# A minibinder against a Streptomyces SH3 domain-containing protein

Target sequence: MCTALIFAVSQTAAYAGGPYLWANDSHIGKRLTVCAATLDVRSSYGGTAFAHLTQGETFTVHQNYAEFGSEYVRGFAWGTVNTEGYVQNGWFCF

Starting binder sequence: MSEQEIGMQLFRFAIAVIKEYKERGLSIEENAEEIADEVLDRFDEWAAEGGEPNVGEVVSAEQREAFVMNMLEQYIAYEKSKQ

Folding the sequences together gives this model.
């Protein structure tokens, strides 16, 4: 069963369905790694991107806006840019 | 449509379906497969209505299913951690 499921689900660099972490309240203050190929950094919740991070760069979560995890989280982006901003949730590595 | 926009829309549908099941007093864990199917059906309908023909070229149906199942597993684990 598990082996067949593994073969049915192929992983690629552009694949969005890998086991990615959704940041929730327990991740506030933690530095998470970006697993998407790119992750836009936005100036406001759900707003226009002004920068991005690439896979392997990190984001320290400062604020979550819903119990499980809001659509965007606020925090400090580390890497291609080094700045406070908002990123779309659900693209972090475990 | 980008990979991240697809992921966000799947997330939005997932949260909406989870909320509906919770409002009916239904267990998310016991209904995970049914919830995932409904999320994916809603996404497919939304994408078709919006004229998004390239969704499968960016994220395949198989990848979208894996995304939803992974998110549900995390939701269930999170809810258990709060009990």
């Amino acid at each position: 069963m598990c082996t067949a499921l593994i073969f049915a689900v192929s992983q690629t660099a552009a694949y969005a369905g890998g086991p990615y972490l959704w940041a929730n309240d327990s991740h506030i203050g933690k530095r998470l790694t970006v697993c998407a190929a790119t992750l836009d950094v936005r100036s406001s919740y759900g707003g226009t991107a002004f920068a991005h991070l690439t896979q392997g760069e990190t984001f320290t979560v400062h604020q979550n806006y819903a119990e499980f995890g809001s659509e965007y989280v606020r925090g400090f982006a580390w890497g291609t840019v080094n700045t406070e901003g908002y990123v779309q949730n659900g693209w972090f590595c475990f | 449509m980008s990979e991240q926009e697809i992921g966000m829309q799947l997330f939005r549908f997932a949260i909406a379906v989870i909320k509906e099941y919770k409002e009916r007093g239904l267990s998310i864990e016991e209904n995970a497969e049914e919830i995932a199917d409904e999320v994916l059906d809603r996404f497919d309908e939304w994408a078709a209505e919006g004229g998004e023909p390239n969704v499968g070229e960016v994220v395949s149906a198989e990848q979208r299913e894996a995304f939803v199942m992974n998110m549900l597993e995390q939701y269930i684990a999170y809810e258990k951690s709060k009990q």

All structures and effects on binding described here are computational predictions, not measurements.

## The aromatic patch and its edges

The first variant, p.Phe11Asp/p.Ile15Tyr, scores far below the starting design. In the binder's first helix, Phe11 rests against target Trp22, Phe68, Ser70 and Glu71, while Ile15 grazes target Phe68. The variant has no reliable pose. Replacing a ring with a negative charge near target Glu71 is plausibly costly, though the bulkier Tyr15 may contribute.

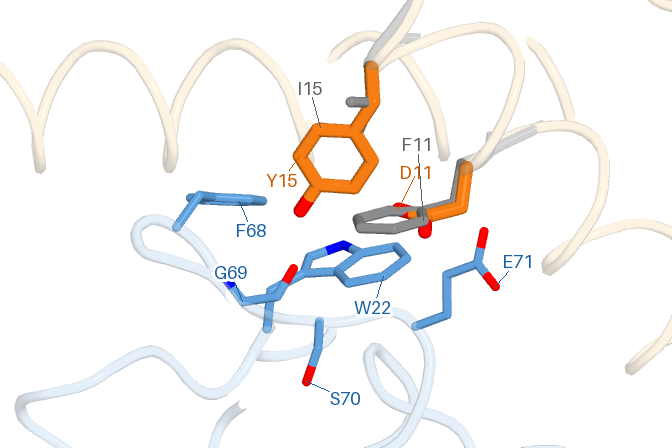
The p.Phe11Asp/p.Ile15Tyr variant is laid onto the earlier pose, with old side chains gray, new ones orange, and target residues including Trp22, Phe68 and Glu71 blue. Each close-up shows one of several predicted models, with close polar atoms joined by dashes; the text counts only contacts that most of the models share.

The pair p.Arg12Asn/p.Gln63Met ranks far worse. Binder Arg12 forms a salt bridge with target Glu71, and binder Gln63 lies against target Tyr15. The new contacts are uncertain, but a short, neutral asparagine cannot keep the charge pair, which may explain part of the loss.

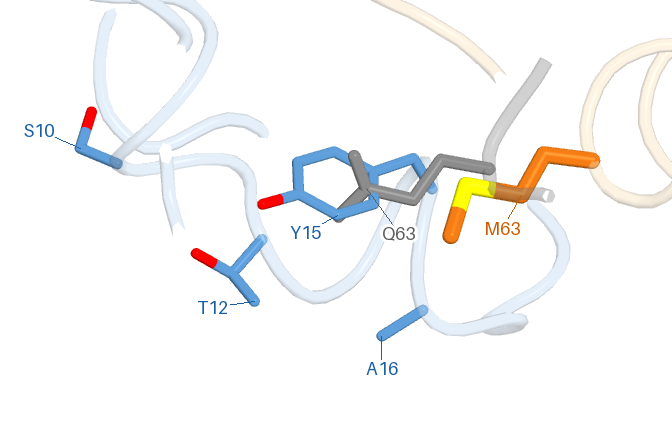
The p.Gln63Met swap is shown near target Tyr15 and Ala16.

On its own, p.Asn70Ser scores about level with the start. Asn70, in the binder's third helix, contacts target Pro19 and hydrogen-bonds to the backbone of target Tyr20. Serine only brushes these residues, suggesting that the bond is dispensable.

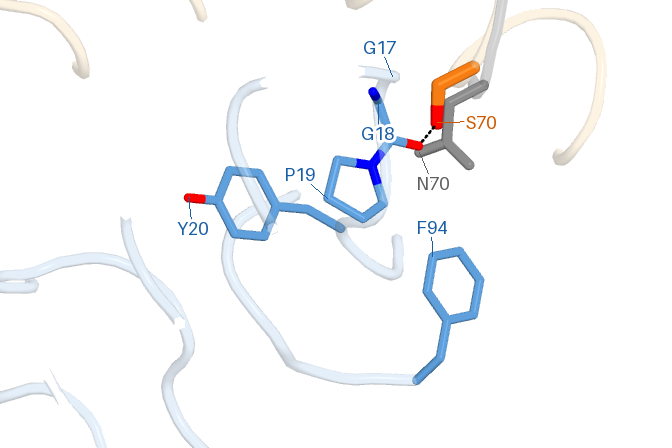
The p.Asn70Ser swap is shown beside target Pro19 and Tyr20.

For p.Glu49Lys/p.Asn70Ser, the predicted effect is roughly neutral. Position 49, in the binder's second helix, makes no lasting target contact with either charge, and binder Ser70 sits against target Pro19. Neither swap is kept.

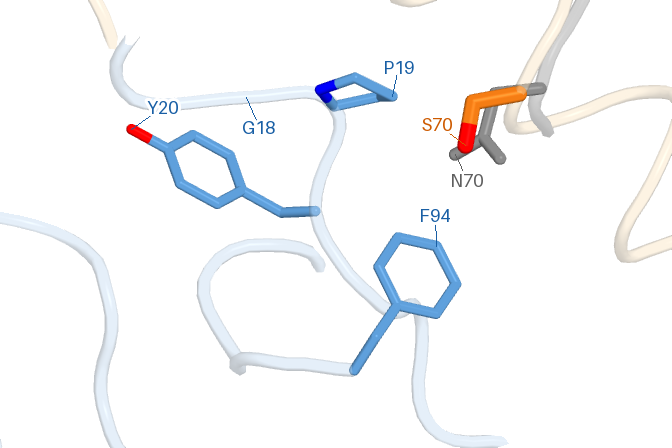
The p.Asn70Ser swap appears with target Gly18, Pro19, Tyr20 and Phe94.

The variant p.Phe11Tyr/p.Phe67Ile is predicted to impair binding. It adds a hydroxyl to the ring lying against target Trp22 and Phe68, and removes binder Phe67, which lightly touches target Trp22 and Trp91. No dependable pose emerges, so a poorly accommodated hydroxyl and a lost ring both remain possible causes.

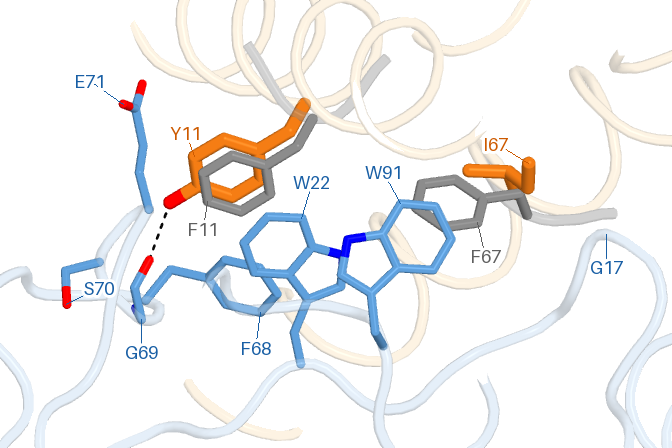
The p.Phe11Tyr/p.Phe67Ile swaps are shown with target Trp22, Phe68 and Trp91.

With p.Ala66Ser, the ranking is essentially unchanged. Binder Ala66 has a faint contact with target Tyr15 that serine does not sustain. The pose shifts and binder Met71 loses its packing against target Trp22, at no evident net cost. The starting design remains the best design so far.

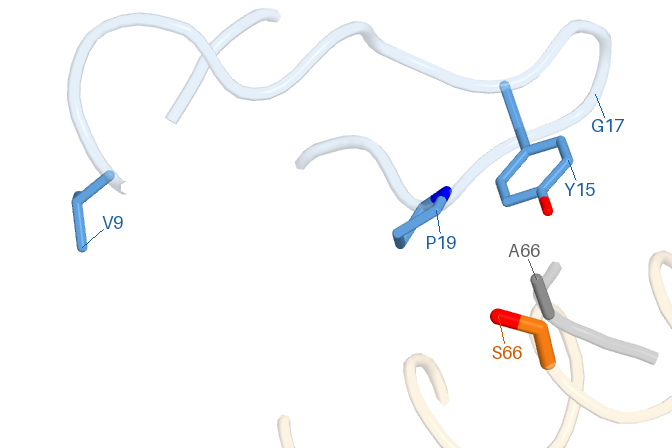
The p.Ala66Ser swap is shown near target Tyr15, Gly17 and Pro19.

## The contact faces of the first and third helices

The swaps p.Gln4Trp/p.Tyr78Leu have a negative predicted effect. Binder Gln4 lies against target Trp91 and hydrogen-bonds to the backbone of target Thr38, while its own backbone bonds to target Gln88. Binder Tyr78 contacts target Asn24, Glu67 and Phe68 and bonds to the Glu67 backbone. The variant cannot be placed reliably. Leucine lacks tyrosine's ring and hydroxyl, and tryptophan may be too bulky, so either could be responsible.

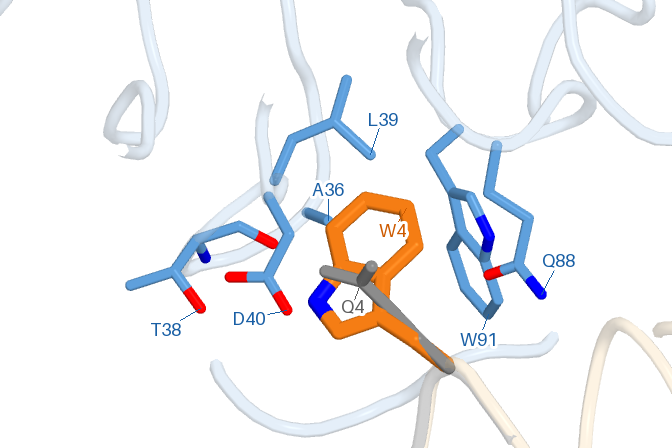
The p.Gln4Trp swap is laid onto the earlier pose near target Thr38, Gln88 and Trp91.

Next, p.Ile15Val/p.Gln74Met scores far below the start. Binder Gln74 hydrogen-bonds to the backbone of target Tyr20 and Trp22 while nestling among target Trp22, Phe68 and Phe94. Methionine is similar in length but has no amide to make those bonds. That seems a likelier cause than trimming the binder's peripheral Ile15, although the swaps are not separated and the pose is uncertain.

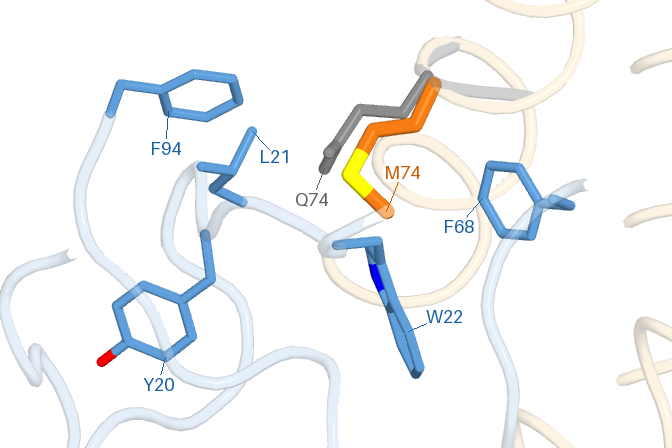
The p.Gln74Met swap is laid onto the earlier pose beside target Tyr20, Trp22 and Phe94.

The combination p.Glu3Asn/p.Phe67Leu ranks worse. Binder Glu3 leans on target Trp91, which binder Phe67 also skims. Smaller side chains might cover that ring less well, but there is no trustworthy pose to confirm it.

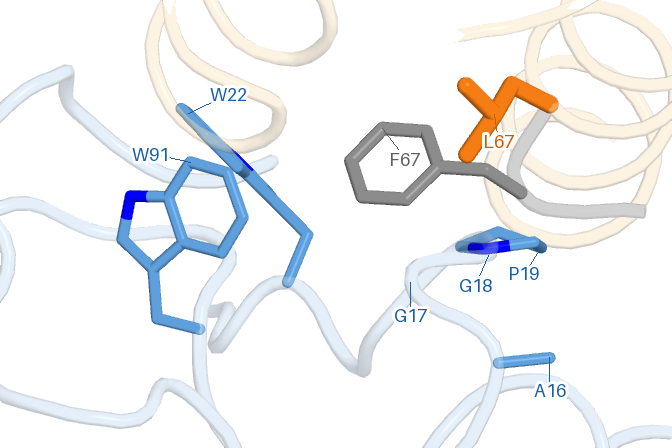
The p.Phe67Leu swap is shown with target Pro19, Trp22 and Trp91.

The variant p.Glu62Val/p.Phe67Arg is predicted to diminish binding greatly. Binder Glu62 has no stable target contact, binder Phe67 has only light ones, and the variant's pose is unresolved, so contacts do not explain the size of the drop. Valine's low helix propensity could matter, as could the added positive charge in this sequence.

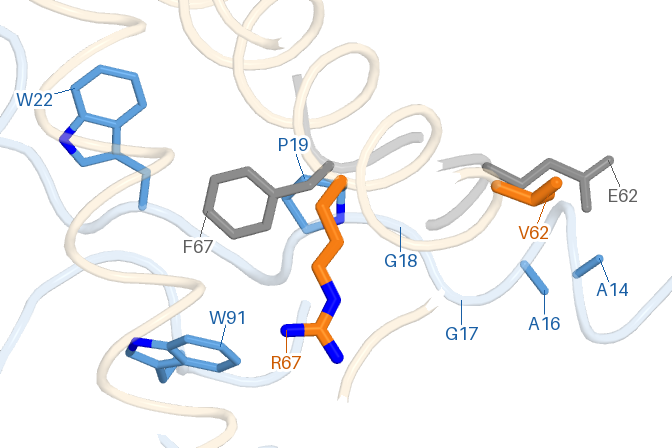
The p.Glu62Val/p.Phe67Arg swaps appear with target Gly17, Pro19, Trp22 and Trp91.

The pair p.Phe11Leu/p.Gln74Val scores below the start. Leucine keeps binder position 11 hydrophobic but offers no flat ring to target Trp22 and Phe68. Valine cannot reproduce the bonds from binder Gln74 to the target backbone. Either loss could account for the result, and the new contacts are undetermined.

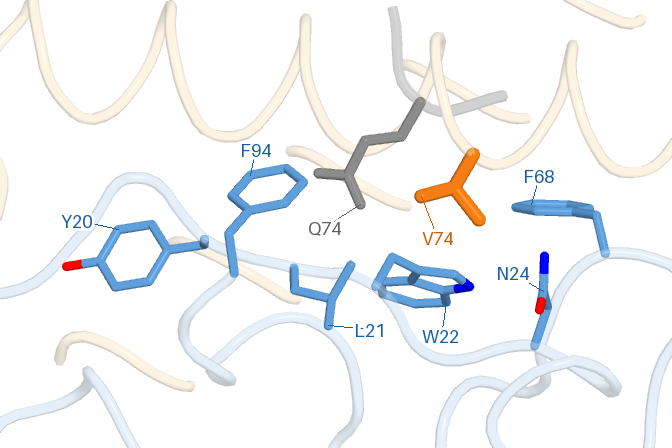
The p.Gln74Val swap is shown among target Tyr20, Trp22, Phe68 and Phe94.

For p.Glu62Leu/p.Met71Lys, the predicted effect is negative. Binder Glu62 does not steadily engage the target, whereas binder Met71 lies against target Trp22 and Phe68. Burying a charged lysine among those rings is a plausible penalty, though no reliable pose shows it and the other swap may contribute.

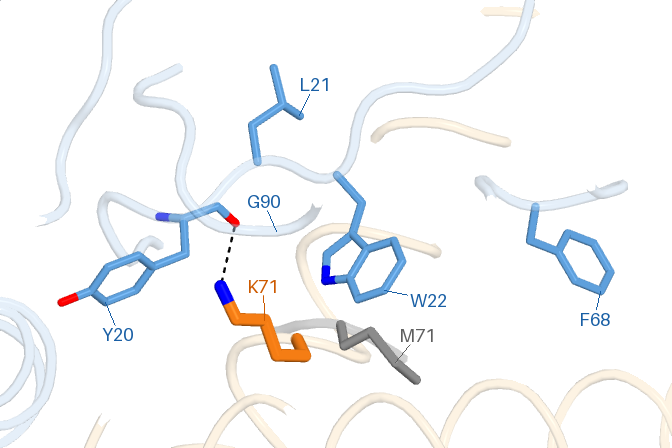
The p.Met71Lys swap is shown beside target Trp22 and Phe68.

The variant p.Phe11Met/p.Tyr78Pro ranks far worse. It removes aromatic binder side chains that contact target Phe68 from different helices, and it has no well-defined pose. Proline also lacks the backbone NH that a helix needs, so it may distort the end of the third helix.

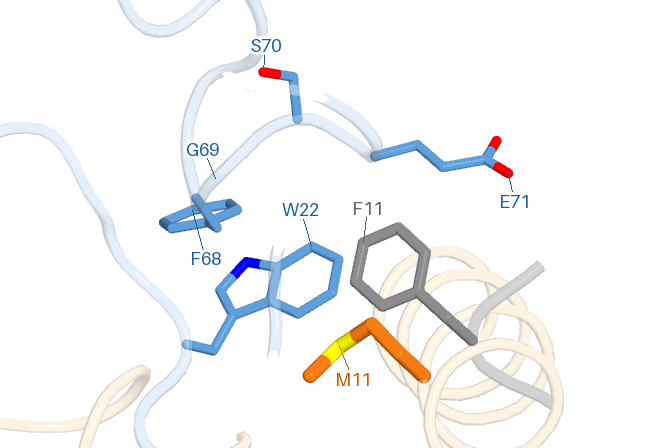
The p.Phe11Met swap appears with target Trp22, Phe68 and Glu71.

## Around target Trp91 and the Gly17–Trp22 loop

The single swap p.Gly7Gln is predicted to improve binding and gives the best design so far. Binder Gly7, having no side chain, hardly reaches target Trp91. Glutamine extends to lie against target Trp22 and Trp91 and hydrogen-bonds to the backbone of target Asn89 and Gly90. It appears to fill an empty space, with its methylenes suited to the rings and its amide to the exposed backbone.

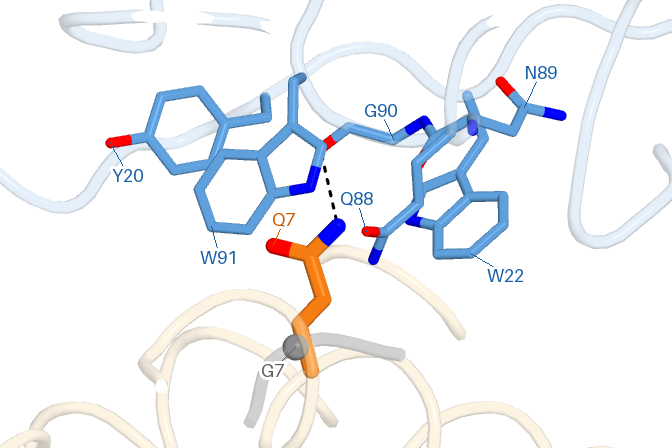
The p.Gly7Gln swap is shown with target Trp22, Asn89, Gly90 and Trp91.

With Gln7 in place, p.Phe67Arg/p.Asn70Ser scores far above the best design so far, and both swaps are carried forward. In this background binder Phe67 has no consistent target contact, whereas Arg67 hydrogen-bonds to the backbone of target Gly17 and lies along target Tyr20. Binder Ser70 keeps the contact with target Pro19 but not the bond to Tyr20, and binder Gln4 loses its bond to target Thr38.

The new contacts point to arginine, especially as p.Asn70Ser was neutral earlier. Yet the same arginine ranked far worse alongside p.Glu62Val. Its value therefore seems to depend on context: the binder's Gln7, smaller Ser70 or retained Glu62 could each matter.

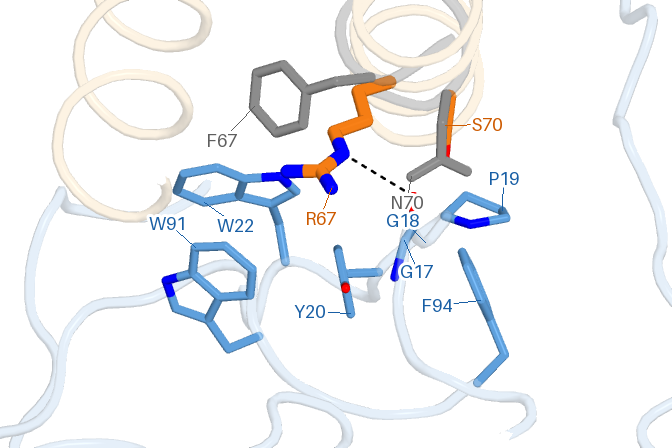
The p.Phe67Arg/p.Asn70Ser swaps are shown with target Gly17, Pro19 and Tyr20.

On this new design, p.Gln74Arg has a strongly negative predicted effect. It removes the binder amide that bonds to the backbone of target Tyr20 and Trp22, and no credible pose remains. Arginine is longer, and its side chain donates hydrogen bonds but cannot accept them. This swap isolates position 74 and, in line with the methionine and valine variants, suggests that the site needs glutamine's size and bonding pattern.

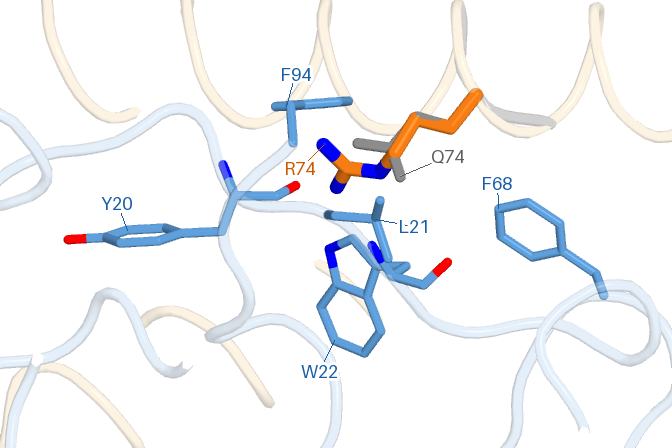
The p.Gln74Arg swap is laid onto the earlier pose near target Tyr20, Leu21 and Trp22.

## Around target Phe68 and Glu71

The variant p.Arg12Lys/p.Tyr75Leu ranks worse than the best design so far. Binder Lys12 preserves the packing and salt bridge with target Glu71, and binder Leu75 contacts target Phe68 as tyrosine does. Binder Gln74 loses touch with target Phe68, but the contacts otherwise change little and do not clearly explain the decline.

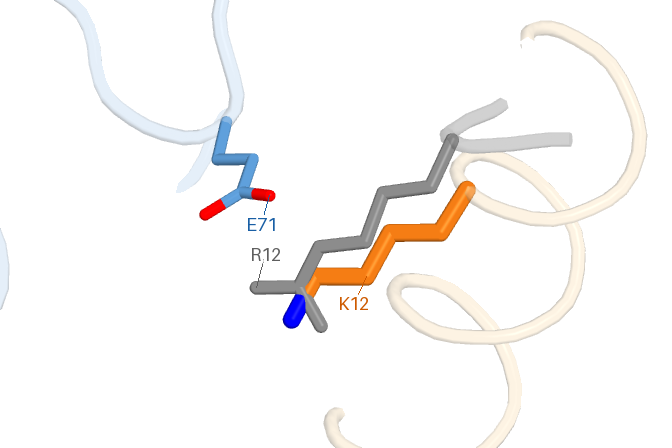
The p.Arg12Lys swap is shown with target Glu71.

The swaps p.Phe11Gln/p.Arg67Trp are predicted to impair binding severely. Binder Phe11 contacts target Trp22, Phe68 and Glu71, of which glutamine retains only Trp22. Binder Trp67 settles against target Pro19 and Trp91, giving up arginine's contacts with target Gly17 and Tyr20. Binder Gln4 regains its bond to target Thr38, apparently too little to offset the losses at the swapped positions.

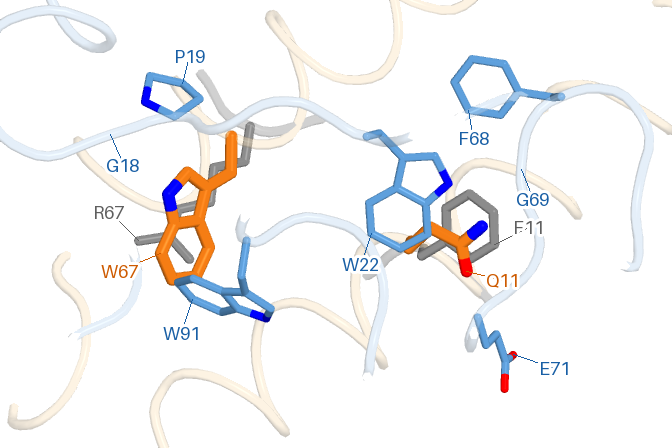
The p.Phe11Gln/p.Arg67Trp swaps appear with target Pro19, Trp22, Phe68 and Trp91.

The variant p.Ala16Gln/p.Tyr75Arg scores above the best design so far, and both swaps are kept. Binder position 16 makes no persistent target contact before or after, and binder Arg75 takes over tyrosine's packing against target Phe68. Binder Phe11 and Gln74 lose their packing against that ring, and Gln74 also loses its packing against target Trp22, so the contacts do not account for the gain. Arginine might favor the aromatic face of target Phe68 or the acidic residues nearby, but neither swap is tested alone.

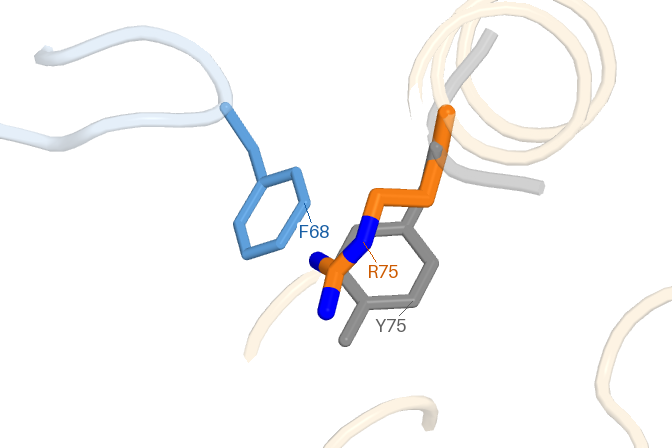
The p.Tyr75Arg swap is shown beside target Phe68.

## The whole interface

The best design overall carries p.Gly7Gln/p.Ala16Gln/p.Phe67Arg/p.Asn70Ser/p.Tyr75Arg. It ranks far better than the start, and its interface is predicted with confidence.

Final binder sequence: MSEQEIQMQLFRFAIQVIKEYKERGLSIEENAEEIADEVLDRFDEWAAEGGEPNVGEVVSAEQREARVMSMLEQRIAYEKSKQ

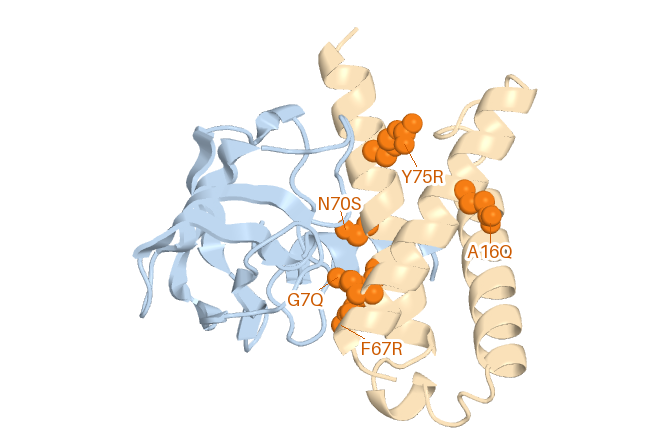
The whole final complex is shown with the target pale blue, the binder pale orange, and side chains that differ from the start as orange spheres.

The predictions favor a binder whose first and third helices cover the target's Trp22, Phe68 and Trp91 while hydrogen-bonding to the backbone of its loops. On the binder's first helix, they favor glutamine at 7, reaching target Trp22, Trp91 and the Gly90 backbone. Paired swaps also support keeping phenylalanine at 11, arginine at 12 opposite target Glu71, and Glu3 and Gln4 against target Trp91.

On the binder's third helix, the clearest preference is for glutamine at 74, bonded to the backbone of target Tyr20 and Trp22. Evidence from paired swaps favors a hydrophobic methionine at 71, tyrosine at 78, arginine at 67 in the company of Gln7 and Ser70, and arginine at 75 together with Gln16. Binder positions 49, 66 and 70 tolerate the swaps tried.

The predictions argue against replacing the binder's Gln74 or Phe11, even with similar side chains. They also disfavor the variants that put a charge at 71, remove the charge at 12, or place leucine or proline at 78.